A lone tryptophan, set among acidic residues and close to a patch of greasy helical side chains, marks the site on this putative acyl carrier protein from Terriglobia. The binder is an antibody Fv. Every structure and outcome here is a model's prediction, plausible but never checked by experiment.

Target: MNTVNQEHILTDVLNLLKDLSRDWEYSGEITPDTLIFADLGFESIDAVILASFVQKHYGRPFPFPQLLAEIGQRDTKDLRISELVGFIHQHLNGAAAAGAHS

Starting binder: VH: EVKLLESGGGLVKPGGSLKLSCTASGIAFSKSSMSWVRQIPEKRLEWVASINRKGKIKYPDSVAGRFTISRDNVRNILYLQMSSLRSEDTALYYCARGRYFDYWGQGTLVTVSS VL: DIVMTQAAFSNPVTLGTSASISCRSTKSLVTKNGMTYLYWYLQKPGQSPQLLIYQLKYRFSGVPNRFSSSGSGTDFTLRISRVEAEDVGVYYCAQSPNGVRTFGGGTKLEIK

A model of the two together, with the target as the first chain:
Amino acid sequence: MNTVNQEHILTDVLNLLKDLSRDWEYSGEITPDTLIFADLGFESIDAVILASFVQKHYGRPFPFPQLLAEIGQRDTKDLRISELVGFIHQHLNGAAAAGAHS
Amino acid sequence: EVKLLESGGGLVKPGGSLKLSCTASGIAFSKSSMSWVRQIPEKRLEWVASINRKGKIKYPDSVAGRFTISRDNVRNILYLQMSSLRSEDTALYYCARGRYFDYWGQGTLVTVSS
Amino acid sequence: DIVMTQAAFSNPVTLGTSASISCRSTKSLVTKNGMTYLYWYLQKPGQSPQLLIYQLKYRFSGVPNRFSSSGSGTDFTLRISRVEAEDVGVYYCAQSPNGVRTFGGGTKLEIK
């Protein structure tokens, strides 16, 4: 039984983020605590591209509008890489796990 | 509302110097990369300089060593210091925001002529 | 260096019909993750350039859905359905692996 674990998703996300920011590479270490907007310097356009590539990469829709609405309610309107990884993990496994076994 | 306003253009002799400014409002200036792009009127667009939010700088070979981009994140001003100007540098100089140039100013004209 | 090539003029079009503008690059603009770093800009008469399309297919905010872009790794097309008088101007393609660096020569859209 192969579930997509968070380490695999983290690797996928890091590769995508490096591709998106490669002209203006972030010179600090990218960690699960790194903030997508404040630390990596992503803008609204980058968020659209990121969402599109996550959905293409995993072959399914994700509720990114709901995620963005939740971020918008925060005091700090940002997202850690670990939170993005958790969101992807939840929607790959959590929604499927609601009913599925052998 | 995003506004980018260039200034400092004018007539200058070959070998001379000129400093352009771009005042930005309606954006988080300190969190954006900024660039200069030039155009001979109704002709080719040419990227001239970029500076990211951390101060990393890039130039094409055509201007390297002659132009210096800088930014003032307190006043939200982008600068282009031009030296050793040539007739080929005659153009309308735009400032542009971001990695994708999603907003442009109106441009400031630099004329290099004897 | 990557060269972006455009014809200087489009075929003239009648208002309300479709137009296509072509752009070609000397090297593939596709990354290993499938991103295509191709951009389209419009410069209307007397105005600054404005972003239309980023990363091959994404319309910038406020750009009508009658603008679309498609292509391969080296051959790209901007399509404008139902051309309006305000679409007159010069269309530039641009490429960037990490920020816009080179532009095509521009294609002037002509209306009959």

H: and L: mark the heavy and light chains, each numbered sequentially. Residues without a prefix belong to the target.

## Candidate 1

In the starting design, H:Ser33 grazes Trp24 and Glu43, L:Thr31 hydrogen-bonds to Asp19, and the framework residue L:Tyr54 rests against Ile45 and Ile49. With H:S33G + L:T31V + L:Y54R, the binder is predicted to hold the target far less firmly. No reliable pose emerges. Putting a charge against two isoleucines may be costly, but the mutations cannot be judged separately.

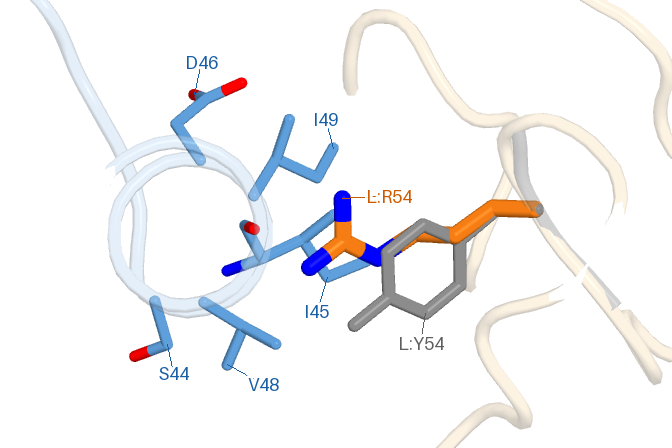
L:Y54R near Ile45 and Ile49, laid onto the earlier pose, with the old side chain gray, the new one orange and target residues blue. In every panel, a dashed line is a polar contact in that particular model; the discussion ignores those that don't recur across predictions.

## Candidate 2

H:K56R + L:N33T changes a lysine lying against Trp24 and an asparagine hydrogen-bonded to Asp19. The binder is expected to bind more strongly, and this becomes the best design so far. Both replacements preserve those contacts, so the source of the gain is unclear.

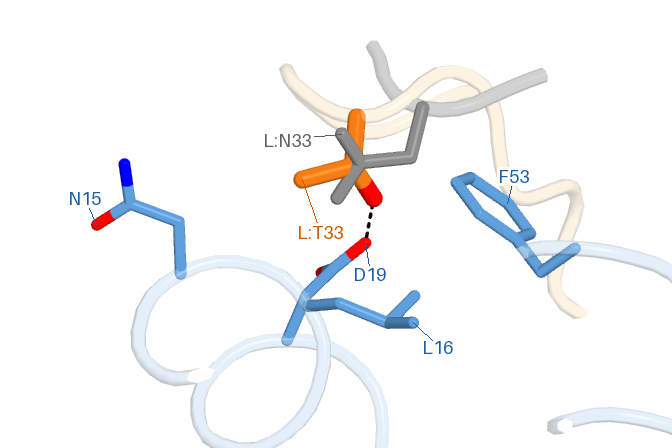
L:N33T beside Asn15, Leu16, Asp19 and Phe53.

## Candidate 3

H:Ser33 now brushes Glu25, and H:Ile57 brushes Trp24. Carrying H:S33N + H:I57L, the modelled complex appears about as stable as the best design so far, so neither is kept. The asparagine hydrogen-bonds to Glu25, while the leucine makes no lasting contact. An extra hydrogen bond need not pay, perhaps because water already satisfies the acid.

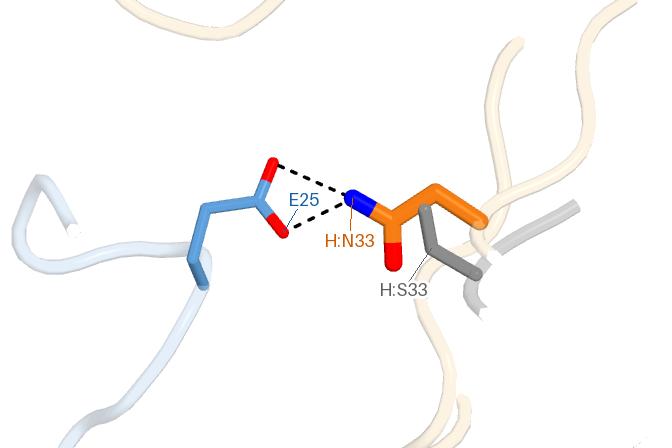
H:S33N beside Glu25.

## Candidate 4

H:Lys58 leans on Trp24, while H:Tyr100 covers Ile45, Asp46 and Ile49 and hydrogen-bonds to Asp46. With H:K58R + H:Y100R, the predicted hold is about as firm, and the pair is dropped. H:Arg58 drifts off the target. H:Arg100 keeps Ile45 and forms a salt bridge with Asp46, which may offset the lost packing.

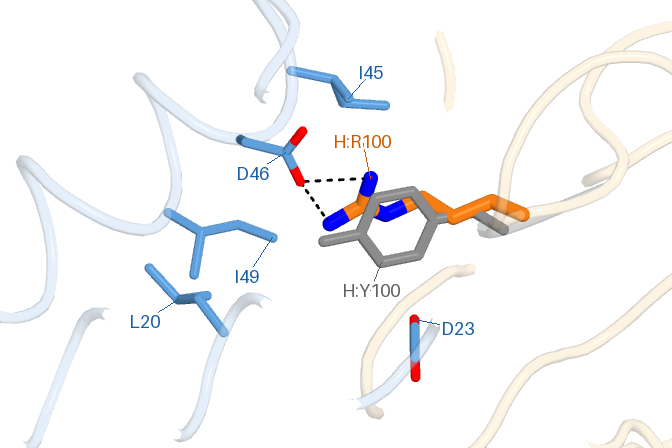
H:Y100R with Ile45, Asp46 and Ile49.

## Candidate 5

L:N98E replaces an asparagine that only skims Arg22 and Trp24. Computed binding strength is essentially unchanged, and the asparagine stays. The glutamate could in principle pair with Arg22, but it finds no steady partner.

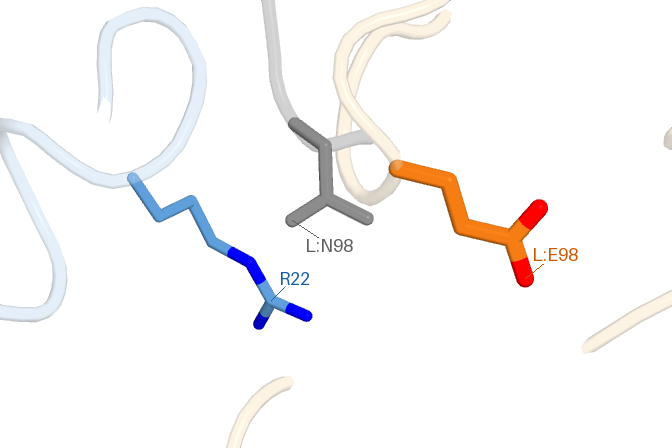
L:N98E near Arg22.

## Candidate 6

H:Y100G removes the side chain that spans Ile45, Asp46 and Ile49. The modelled complex appears less stable, so the tyrosine remains. Glycine hardly reaches Ile45, and the lost packing and Asp46 hydrogen bond probably explain the decline.

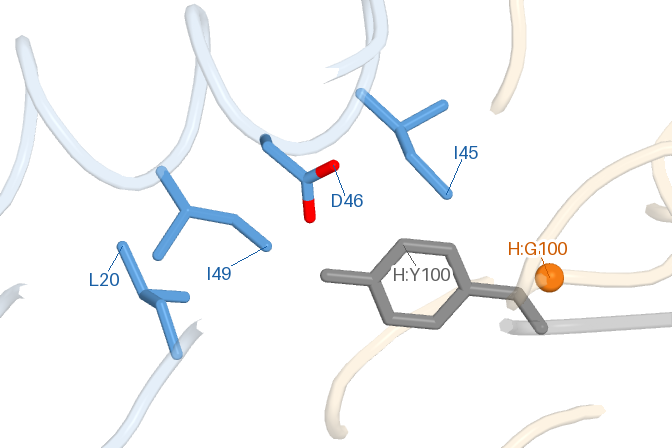
H:Y100G with Ile45, Asp46 and Ile49.

## Candidate 7

H:Ser50 sits against Trp24, H:Arg97 forms a salt bridge with Glu43, and L:Thr31 bonds to Asp19. With H:S50A + H:R97H + L:T31A, the binder is predicted to hold about as firmly, and none is carried forward.

Both alanines keep their packing, but the salt bridge and the threonine's bond go, as do H:Arg53's backbone bonds and H:Arg56's contact with Trp24. Glu43 gains hydrogen bonds from H:Ser33 and the H:Arg99 backbone, which may compensate.

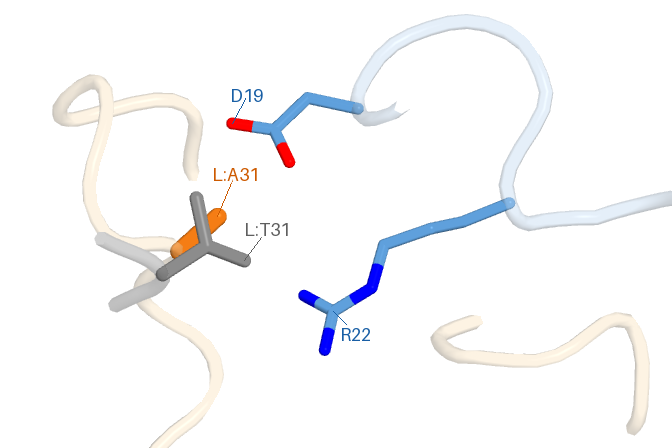
L:T31A beside Asp19 and Arg22.

## Candidate 8

L:Met35 nestles among Leu16, Asp19, Ile49 and Phe53. Bearing L:M35T, the binder is expected to bind less strongly, and the mutation is discarded. Threonine only grazes Leu16 and Asp19. It is probably too short and polar for this largely hydrophobic patch.

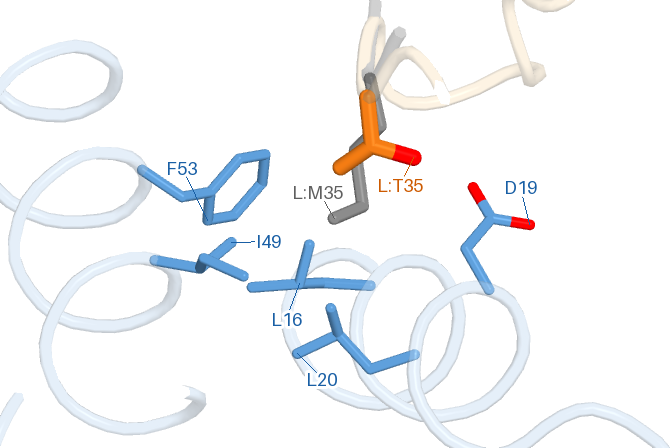
L:M35T among Leu16, Asp19, Leu20, Ile49 and Phe53.

## Candidate 9

H:Y100H puts a smaller ring in place of the tyrosine on Ile45, Asp46 and Ile49. The computed complex looks about as stable, and the tyrosine stays. Histidine loses Ile49 but packs on Ile45 and hydrogen-bonds to Asp46. Arginine also engages both and glycine does not, which suggests these are the contacts that count.

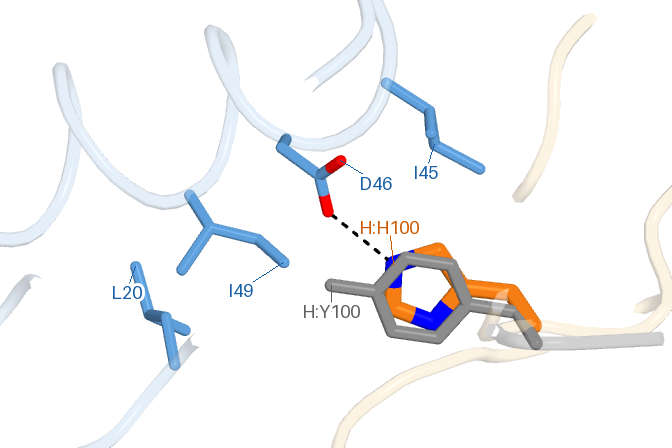
H:Y100H with Ile45, Asp46 and Ile49.

## Candidate 10

H:I57T + H:K58L + H:D102E alters an isoleucine grazing Trp24, a lysine packed against it, and an aspartate near the like charge of Glu43. The predicted hold is firmer, making this the best design so far.

Each position keeps much the same contacts, and L:Tyr54 gains a hydrogen bond to the Ile45 backbone. Leucine may suit the tryptophan ring better than lysine does, but no mutation can be singled out.

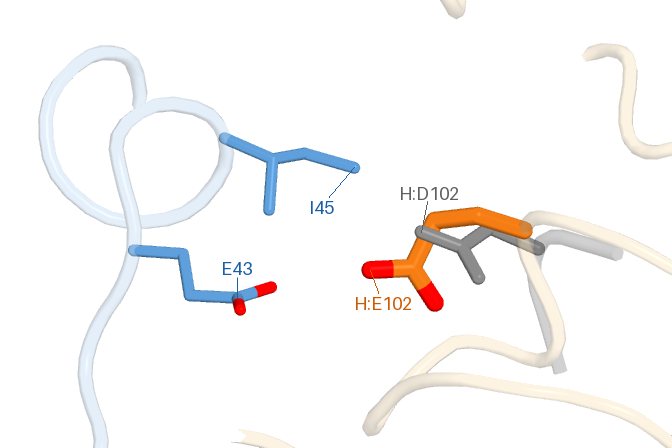
H:D102E near Glu43 and Ile45.

## Candidate 11

H:Lys31 lightly touches Gly41 and Glu43, and L:Asn98 skims Arg22. Bearing H:K31D + L:N98E, the binder is modelled to bind more strongly, and both are kept.

Neither acid makes much contact. Instead, H:Ser33 gains hydrogen bonds to Glu43 and H:Asn52 to the Glu25 backbone, while H:Arg97 loses its salt bridge and H:Arg53 its backbone bonds to Ala38 and Asp39. The benefit may lie in this rearrangement. L:N98E alone was neutral, which hints at H:K31D, though that comparison used an earlier design.

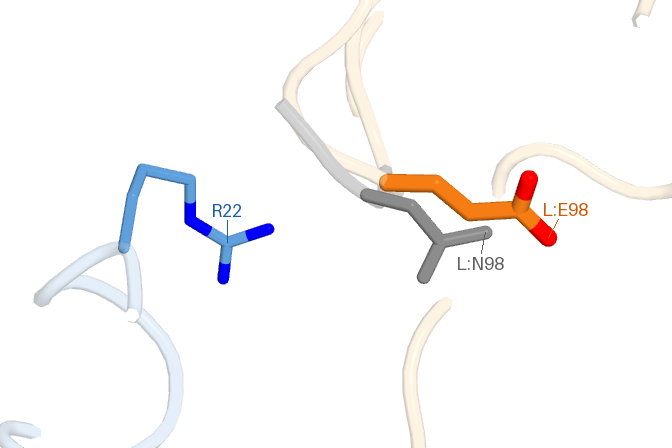
L:N98E beside Arg22.

## Candidate 12

L:Tyr37 hydrogen-bonds to Asp19 and Arg22 and lies against the latter. Carrying L:Y37W, the predicted complex appears about as stable, so the tyrosine is retained. Tryptophan gives up those bonds but packs on Leu20 and Arg22, apparently an even trade.

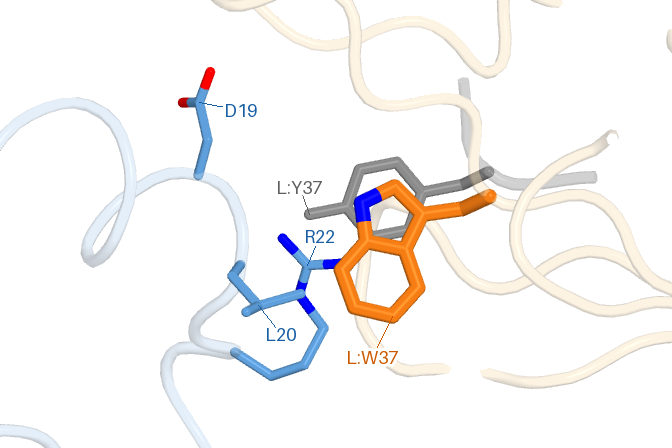
L:Y37W with Asp19, Leu20 and Arg22.

## Candidate 13

L:Tyr58 lies across Val48, Ile49 and Ser52, hydrogen-bonding to the serine. With L:Y58M, the binder is predicted to hold the target more firmly, and this becomes the best design so far.

Methionine covers the same residues without the hydrogen bond, and its flexible, nonpolar chain may fit the helix better. Nearby, L:Thr33 settles onto Leu16 and L:Tyr37 onto Leu20, while L:Met35 trades Ile49 for Asp19. L:Lys57 also no longer sits close to the like charge of the target's Lys56.

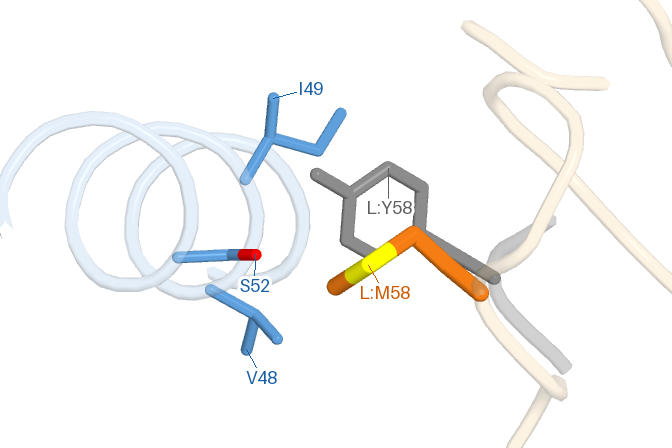
L:Y58M against Val48, Ile49 and Ser52.

## Candidate 14

H:Y100H + L:Y37W replaces the tyrosine on Ile45, Asp46 and Ile49 and the one on Asp19, Leu20 and Arg22. Expected binding strength is about the same, and both tyrosines stay. Histidine again keeps Ile45 and Asp46, and tryptophan packs on Leu20 and Arg22. Some bonds to Glu43 vanish while contacts appear elsewhere, seemingly in balance.

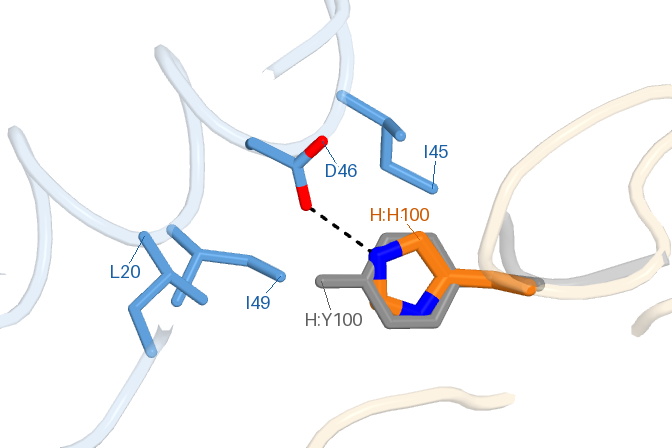
H:Y100H beside Ile45, Asp46 and Ile49.

## Candidate 15

H:G98L adds a side chain where glycine just brushes Glu43. The modelled complex appears far less stable, and the mutation is rejected. Leucine packs on Trp24 and H:Arg97 regains its salt bridge, but H:Ser33 loses its bonds to Glu43 and H:Arg53 switches backbone partners. The added bulk probably shifts the fit, or the loop may need glycine's flexibility.

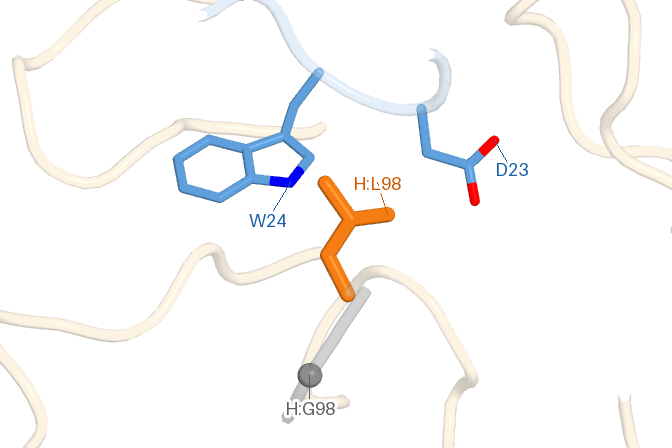
H:G98L near Asp23 and Trp24, with the old binder laid onto the new pose.

## What the predictions favor

The best design overall is candidate 13, which has a confidently modelled interface and is predicted to bind far better than the start. It carries H:K31D + H:K56R + H:I57T + H:K58L + H:D102E + L:N33T + L:Y58M + L:N98E.

Final binder: VH: EVKLLESGGGLVKPGGSLKLSCTASGIAFSDSSMSWVRQIPEKRLEWVASINRKGRTLYPDSVAGRFTISRDNVRNILYLQMSSLRSEDTALYYCARGRYFEYWGQGTLVTVSS VL: DIVMTQAAFSNPVTLGTSASISCRSTKSLVTKTGMTYLYWYLQKPGQSPQLLIYQLKMRFSGVPNRFSSSGSGTDFTLRISRVEAEDVGVYYCAQSPEGVRTFGGGTKLEIK

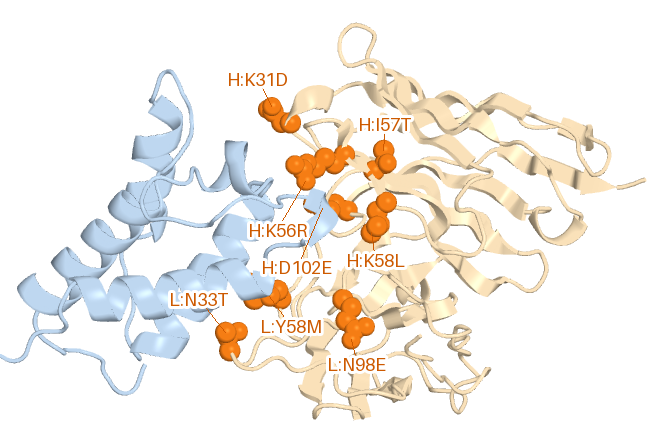
The whole final complex, with the target pale blue, the binder pale orange and side chains that differ from the start as orange spheres.

The predictions favor nonpolar cover for the target's helices: methionine at L:35 against Leu16, Leu20 and Phe53, methionine at L:58 across Val48, Ile49 and Ser52, and the aromatic L:Tyr54 and L:Phe60 on Ile45. Trp24 is enclosed by H:Ser50, H:Asn52, H:Arg56 and H:Leu58.

The target's acids are met by hydrogen-bond donors. L:Thr31, L:Thr33 and L:Tyr37 serve Asp19, H:Ser33 serves Glu43, and H:Arg99 forms salt bridges with Glu25 and Asp46. H:100 needs a side chain that reaches Ile45 while bonding to Asp46, as tyrosine, histidine and arginine all do.

The models argue against shortening L:Met35 to threonine, stripping H:100 to glycine or crowding H:98 with leucine. Arginine at L:54 is suspect too, though it was never tried alone.